The target is UPF0250 protein ENJ64_06070, with the sequence: MSDDSKKPEPKAGANDTGNGIIDIPDATDSIAPVEEGEVETLFEFPCQFPVKAMGPSCDEMEAAVIGILRRHVDDITEGAVTIKPSKKGNYTAITVMITARSKAQLDAIYMDLSACEHVSIAL

The starting minibinder has the sequence: NELEKKFEKFEKLIEKELEKVKKGKSIESLFKIAEKLRKENYEFPREKYIKLVEKRGDEILEVLDENQ

All structures here are predicted, and each outcome comes from scoring the modelled interface, with nothing measured in the laboratory.

## Mutant 1: position 57

The first swap puts glutamate in place of Gly57, in the binder's helix 3, where glycine only grazes target Lys52 and Met54. By the score, this mutant is superior to the starting design and becomes the incumbent, the design on which further swaps are made. Glu57 rests against both residues and forms a salt bridge with Lys52. It probably helps by filling space that glycine leaves empty while pairing opposite charges.

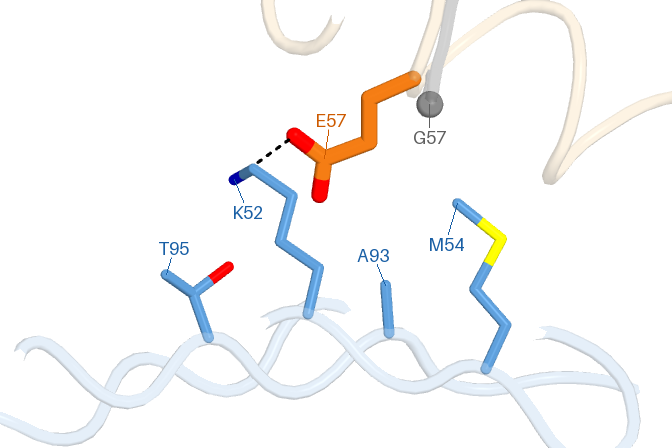
Glutamate in place of Gly57 near target Lys52 and Met54, with the old residue gray, the new side chain orange and the target's residues blue. In every panel, a dashed line is a polar contact in that particular model; the description keeps to bonds found in a majority of the models.

## Mutant 2: position 41

Isoleucine goes in place of Asn41, a helix 2 residue in faint contact with target Phe43 and Tyr110. The result is superior by the score, and the swap is kept. Ile41 nestles against target Phe43, Phe49 and Tyr110, although binder Glu66 loses a salt bridge to target Lys88. A branched hydrocarbon likely suits these aromatic rings better than a polar amide does.

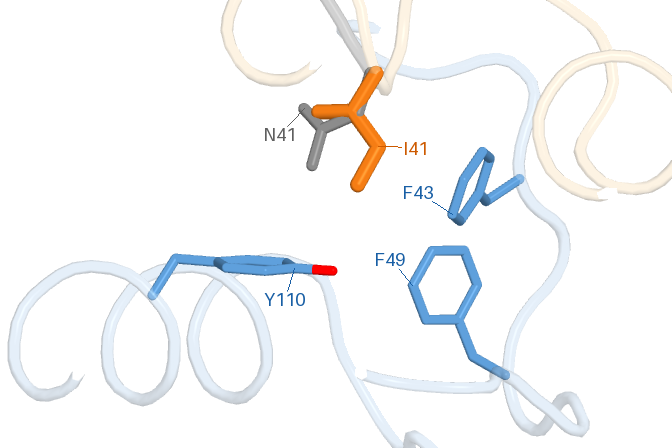
Isoleucine in place of Asn41, with target Phe43, Phe49 and Tyr110.

## Mutant 3: position 65

Here tyrosine stands in place of Asp65, which reaches from helix 3 to hydrogen-bond with target Ser86 and Asn90 and the backbone of Lys87, Lys88 and Asn90. The score rates the mutant far inferior, so Asp65 stays. Tyr65 lies against target Lys88, Asn90 and Tyr91 but makes none of those bonds. A compact carboxylate can gather a loop's hydrogen-bond donors around itself, and contact from a bulky ring seems a poor substitute.

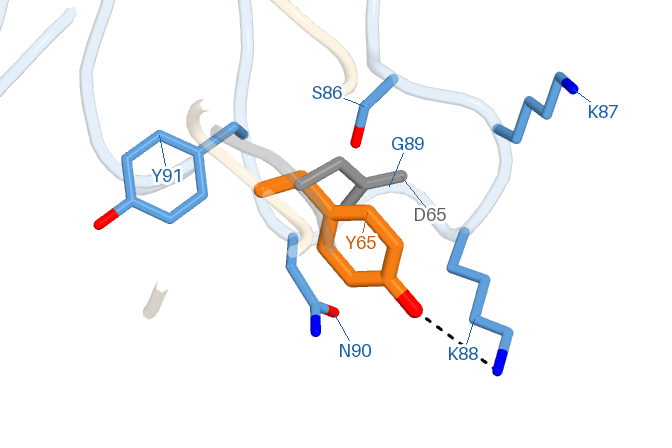
Tyrosine in place of Asp65, beside the target loop from Ser86 to Asn90, and Tyr91.

## Mutant 4: positions 42, 43 and 49

This mutant has methionine in place of Tyr42 and serine in place of Glu43 in helix 2, plus alanine in place of Tyr49 in helix 3. Tyr42 touches target Thr41, Phe43, Lys103 and Leu106 and hydrogen-bonds to Asp107. Glu43 brushes target Leu42, and Tyr49 meets target Phe49. The combination proves superior by the score and becomes the incumbent.

Met42 gives up target Asp107, gains Tyr110 and a backbone hydrogen bond to Thr41, and keeps its backbone pairing with Leu42. Ser43 stays peripheral, and Ala49 touches target Phe43. Binder Arg38 now reaches target Ala122 and Leu123, while Ile41 leaves both phenylalanines. Flexible methionine may fit this largely nonpolar patch more easily, but no swap can be credited alone.

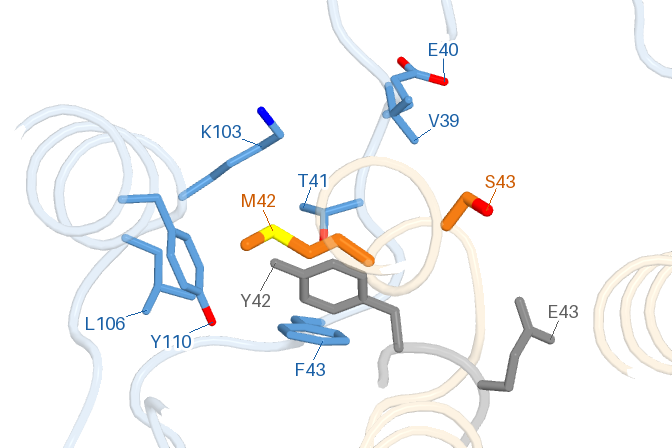
Methionine in place of Tyr42 and serine in place of Glu43, with target Thr41, Phe43, Lys103, Leu106 and Tyr110.

## Mutant 5: position 58

Glycine goes in place of Asp58, the helix 3 residue that forms a salt bridge with target Lys84. The score is essentially unchanged, and the incumbent stands. Gly58 has no lasting contact with the target, so the bridge appears dispensable, as is common when water competes for surface charges.

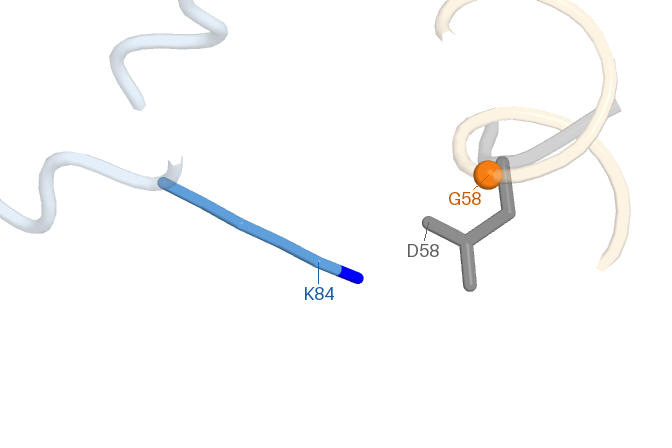
Glycine in place of Asp58, with target Lys84.

## Mutant 6: positions 31, 38 and 42

Helix 2 receives lysine in place of Phe31 and phenylalanine in place of both Arg38 and Met42. Phe31 touches target Ile121, Arg38 spans target Tyr110, Ala122 and Leu123, and Met42 occupies the patch around target Leu106. Inferior by the score, the mutant is set aside.

Lys31 still reaches Ile121, Phe38 keeps Tyr110 but turns to target Leu106 and Asp107, and Phe42 trades Tyr110 for target Phe49. Leaving Ala122 and Leu123, or bringing a charge beside Ile121, could be costly, though the effects cannot be separated.

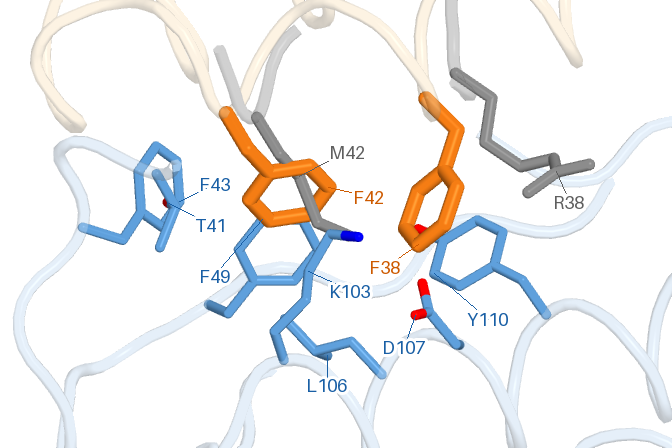
Phenylalanine in place of both Met42 and Arg38, with target Phe43, Phe49, Leu106, Asp107 and Tyr110.

## Mutant 7: positions 58, 64 and 65

Helix 3 takes glutamate in place of Asp58, phenylalanine in place of Leu64 and asparagine in place of Asp65. Asp58 pairs with target Lys84, Leu64 sits among target Met54, Tyr91 and Ile121, and Asp65 holds the target's Ser86 loop. This set is far inferior by the score and is dropped.

Glu58 preserves the salt bridge, while Phe64 exchanges Ile121 for target Gly55 and Ser120. Asn65 hydrogen-bonds only to Ser86. A neutral amide may serve the loop poorly, although the larger ring at 64 could share the blame.

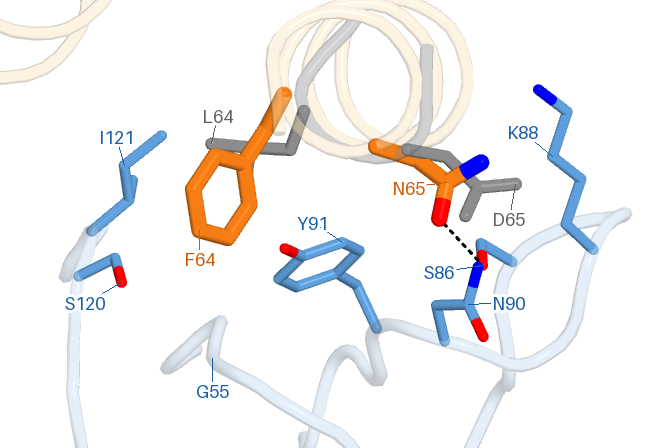
Asparagine in place of Asp65 and phenylalanine in place of Leu64, with target Ser86, Asn90, Tyr91 and Ile121.

## Mutant 8: positions 5, 36 and 40

The swaps are glutamine in place of Lys5 in helix 1, and tryptophan in place of Lys36 and tyrosine in place of Glu40 in helix 2. Lys5 has no regular target partner. Lys36 touches target Ile31 and hydrogen-bonds to the Ala32 backbone, and binder Glu40 meets target Val34. By the score the mutant is far inferior, and the incumbent remains.

None of the new residues holds a contact, and the binder shifts, with Arg38 losing target Ala122 and Leu123. The rings may be unable to engage the target's Ile31 loop as the flexible originals do.

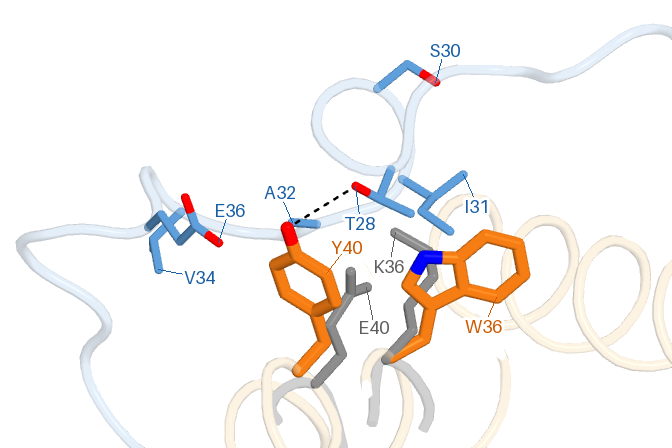
Tyrosine in place of Glu40 and tryptophan in place of Lys36, with target Ile31, Ala32 and Val34.

## Mutant 9: positions 38, 46 and 65

Phenylalanine in place of Arg38 now comes with lysine in place of Arg46 and glutamate in place of Asp65. Arg46, in helix 3, touches target Phe43 and Cys47 and hydrogen-bonds to the Gln48 backbone. Arg38 lies by target Tyr110, and Asp65 in the target's Ser86 loop. The mutant comes out far inferior by the score and is discarded.

Lys46 reproduces arginine's contacts, and Glu65 keeps the loop bonds and adds target Gly89. However, Phe38 misses target Ala122 and Leu123, and binder Leu64 loses target Met54. The longer glutamate might displace its helix, so added hydrogen bonds need not mean a better fit.

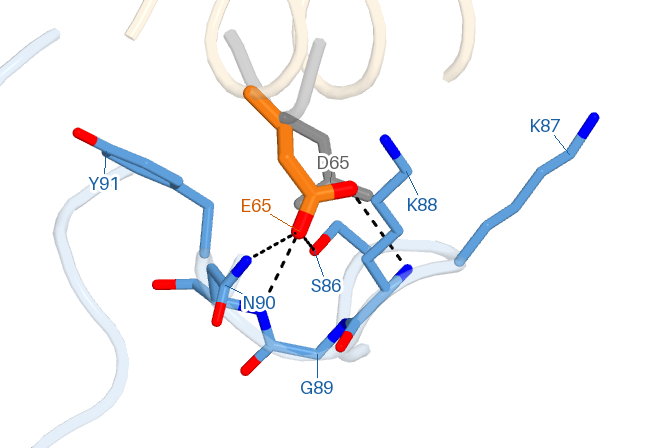
Glutamate in place of Asp65, with target Ser86 through Tyr91.

## Mutant 10: position 17

In helix 1, methionine goes in place of Glu17, which touches target Ile31. The score marks this as inferior, so Glu17 is retained. Met17 contacts target Ile121 instead, and binder Leu30 and Phe31 lose their hold on it. The new side chain seems to compete for a surface the binder already covers.

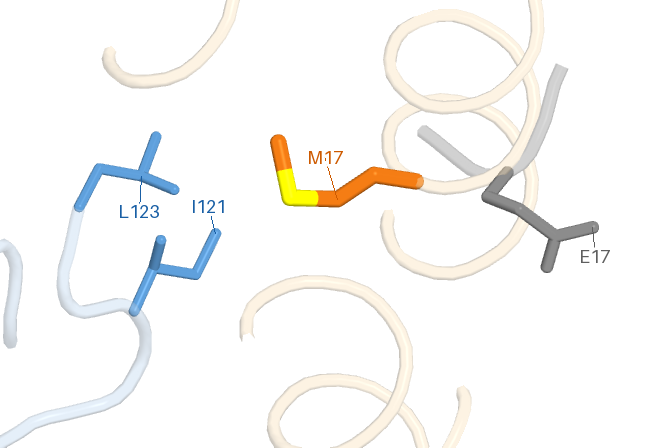
Methionine in place of Glu17 near target Ile121 and Leu123, with the old binder laid onto the new pose.

## Mutant 11: positions 34, 49 and 66

Arginine in place of Ala34, in helix 2, joins valine in place of Ala49 and leucine in place of Glu66, in helix 3. The alanines touch target Ile121 and Phe43 respectively, and Glu66 skims target Lys88. The outcome is far inferior by the score, and nothing is carried forward.

Arg34 lies against target Ser120 and Ile121, Val49 meets target Phe49, and Leu66 finds no stable partner. Binder Phe31 loses Ile121, and Arg38 loses target Tyr110 and Ala122. Crowding by the long arginine at 34 is one plausible cause.

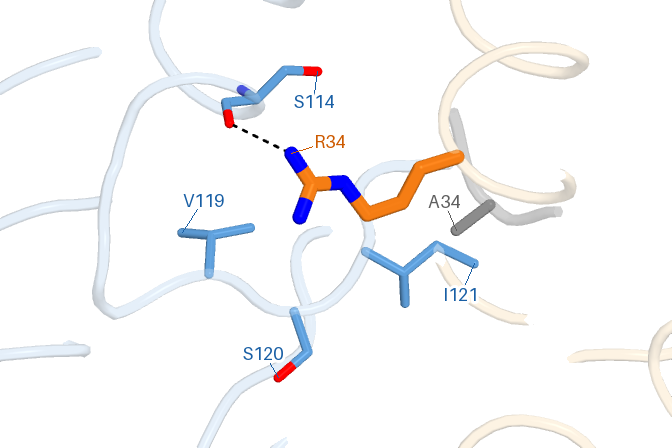
Arginine in place of Ala34 near target Ser120 and Ile121, with the old binder laid onto the new pose.

## Mutant 12: position 45

Isoleucine is put in place of Pro45, which touches target Leu42 from the loop between helices 2 and 3. This mutant is far inferior by the score, so proline stays. Ile45 makes no consistent contact, and the binder moves: Leu3 also leaves Leu42, and Arg38 leaves target Ala122 and Leu123. Proline restricts the backbone and probably helps set the angle between the helices.

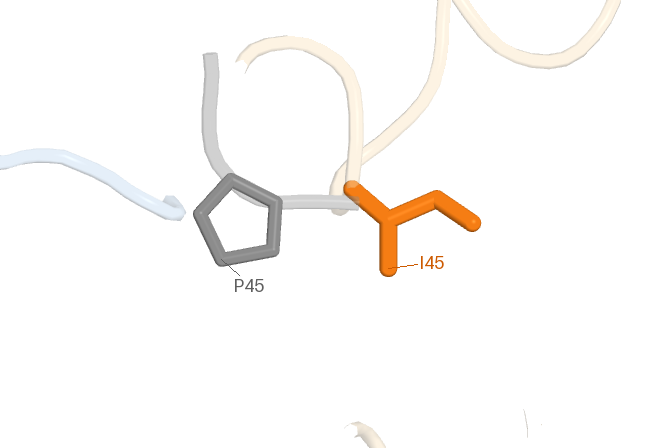
Isoleucine in place of Pro45, with the old binder laid onto the new pose and no target residue near enough to draw.

## Mutant 13: position 68

At the binder's C-terminus, methionine goes in place of Gln68, which rests on target Asn90 and Tyr91. The swap is inferior by the score and is not kept. Met68 retains only Tyr91, suggesting that a polar amide is the more suitable neighbor for Asn90.

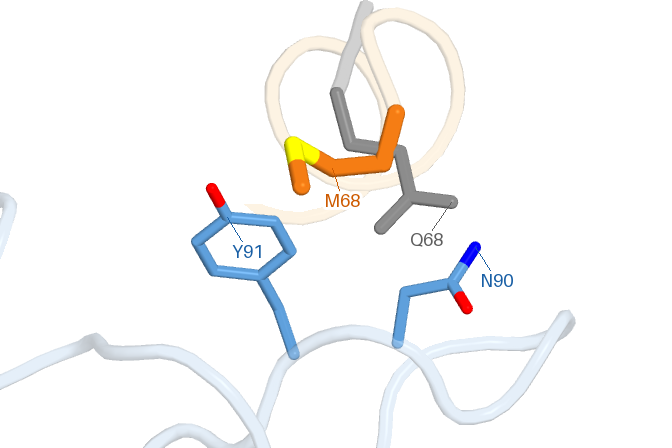
Methionine in place of Gln68, with target Asn90 and Tyr91.

## Mutant 14: positions 28, 44 and 46

This mutant carries lysine in place of Glu28, leucine in place of Phe44 and lysine in place of Arg46. Glu28, in helix 2, has no settled target contact. Phe44, in the following loop, grazes target Leu42 and Phe43, and Arg46 bonds to the target's Gln48 backbone. The score finds the trio inferior, leaving the incumbent in place.

Contacts at the swapped positions are unchanged and do not explain the result. Elsewhere, binder Arg38 loses target Leu123 and Met42 loses target Tyr110, which hints at an indirect effect.

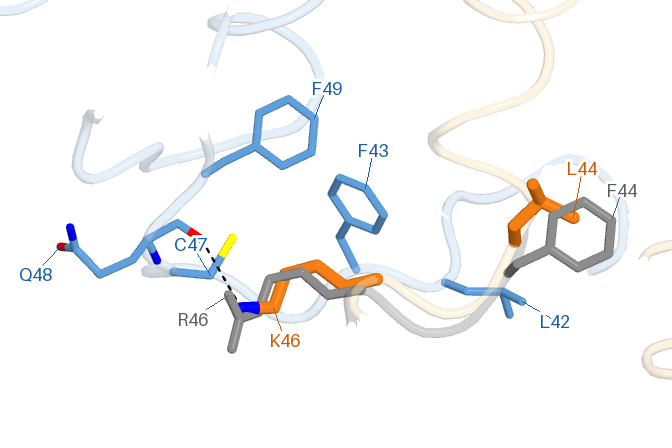
Lysine in place of Arg46 and leucine in place of Phe44, with target Leu42, Phe43, Cys47 and Gln48.

## Mutant 15: positions 38, 45 and 54

Aspartate in place of Arg38 accompanies isoleucine in place of Pro45 and glutamine in place of Glu54. Arg38 covers target Tyr110, Ala122 and Leu123, Pro45 meets target Leu42, and Glu54, in helix 3, just reaches target Lys52. Far inferior by the score, the mutant is rejected. The prediction cannot place it reliably, so no new contacts can be read. The proline swap is damaging alone and may account for much of the loss.

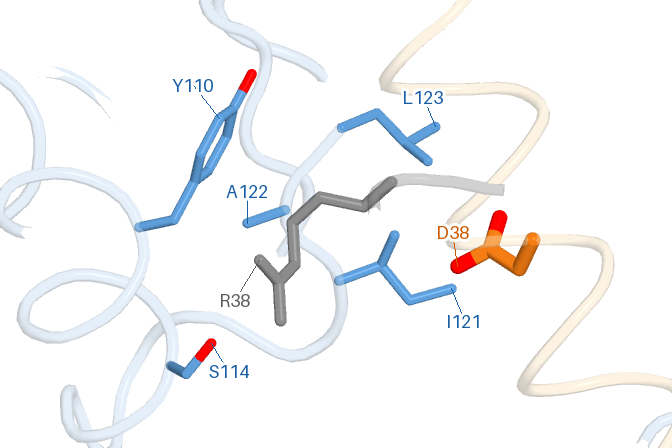
Aspartate in place of Arg38 near target Tyr110, Ala122 and Leu123, with the mutant laid onto the incumbent's pose.

## Mutant 16: position 66

Serine goes in place of Glu66, which lightly touches target Lys88 from late in helix 3. Mutant and incumbent are about level by the score, and Glu66 remains. Ser66 makes the same marginal contact, so a negative charge here apparently adds little.

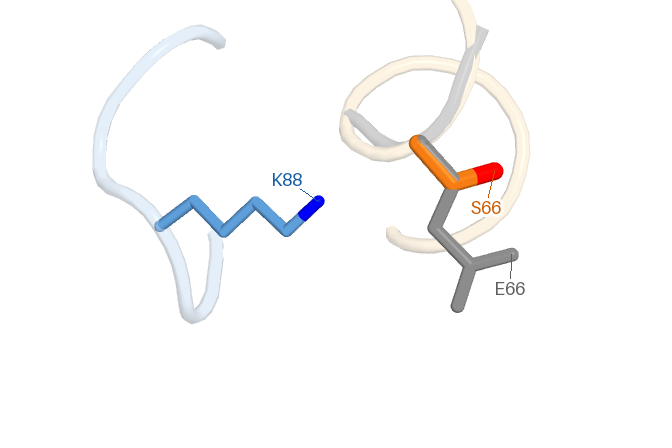
Serine in place of Glu66, with target Lys88.

## Mutant 17: position 64

Tyrosine stands in place of Leu64, the helix 3 residue among target Met54, Tyr91 and Ile121. By the score it is far inferior, and leucine is retained. Tyr64 keeps those partners, adds target Gly55 and hydrogen-bonds to Ser120, but binder Asp65 loses its bond to the target's Asn90 backbone. An aromatic ring may be too bulky beside Asp65, which would also fit the phenylalanine in mutant 7.

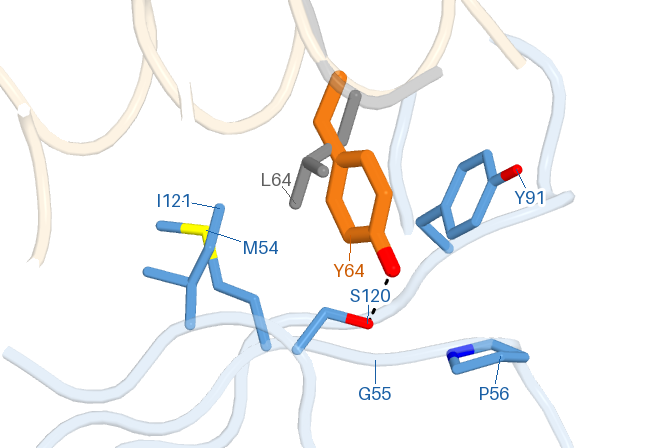
Tyrosine in place of Leu64, with target Met54, Tyr91, Ser120 and Ile121.

## Mutant 18: positions 9, 38 and 60

The swaps are isoleucine in place of Lys9, methionine in place of Arg38 and asparagine in place of Ile60, in helices 1, 2 and 3 respectively. Lys9 has no persistent target contact, Arg38 touches target Tyr110, Ala122 and Leu123, and Ile60 leans on target Met54. The score ranks the mutant far inferior, and the incumbent holds. With no trustworthy modelled arrangement, contacts offer no explanation. A polar amide beside Met54 and the loss of arginine are both possible causes.

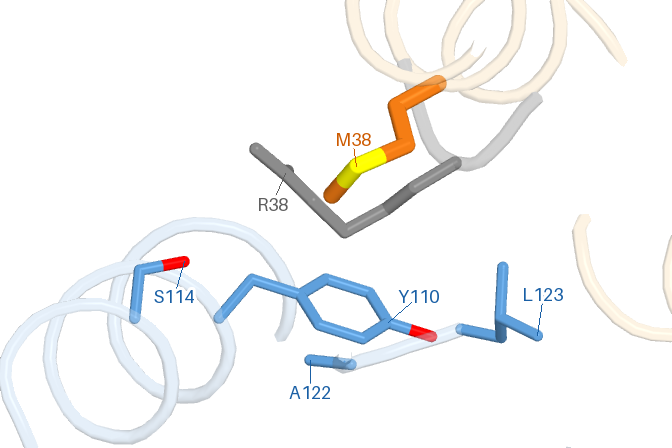
Methionine in place of Arg38 near target Tyr110, Ala122 and Leu123, with the mutant laid onto the incumbent's pose.

## What the predictions favor

The best design is mutant 4, which carries Ile41, Met42, Ser43, Ala49 and Glu57. It is far superior to the start by the score, and its interface is predicted with confidence.

Its sequence is: NELEKKFEKFEKLIEKELEKVKKGKSIESLFKIAEKLRKEIMSFPREKAIKLVEKREDEILEVLDENQ

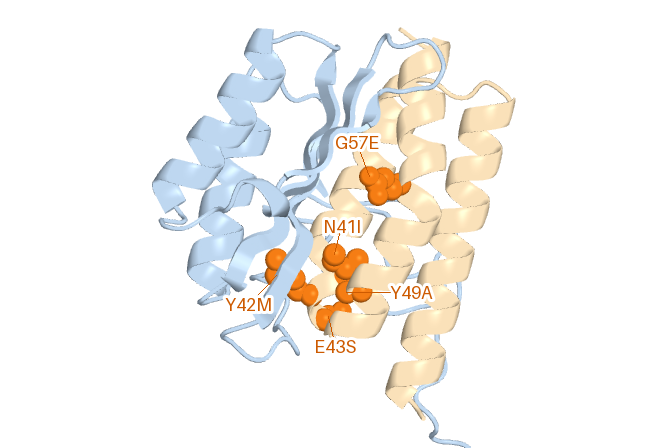
The whole final complex, with the target pale blue, the binder pale orange and side chains that differ from the start as orange spheres.

The predictions favor an interface carried mainly by helices 2 and 3. On helix 3, they prefer glutamate at 57 against target Lys52, aliphatic side chains at 60, 61 and 64 around target Met54, and aspartate at 65 for the target's Ser86 loop, followed by a polar glutamine at 68. On helix 2, they prefer nonpolar residues at 41 and 42, near the target's aromatic patch, with proline at 45 in the adjoining loop. Small Ala34, flexible Lys36 and Glu40, and the arginines at 38 and 46 also look worth keeping, although they are changed only in combinations. The binder's charges at 58 and 66 appear optional.

For predicted binding, the things to avoid are aromatic bulk at 64 or 65, loss of the loop proline, and new side chains that gain contacts by displacing those already made with target Ile121, Ala122 and Leu123.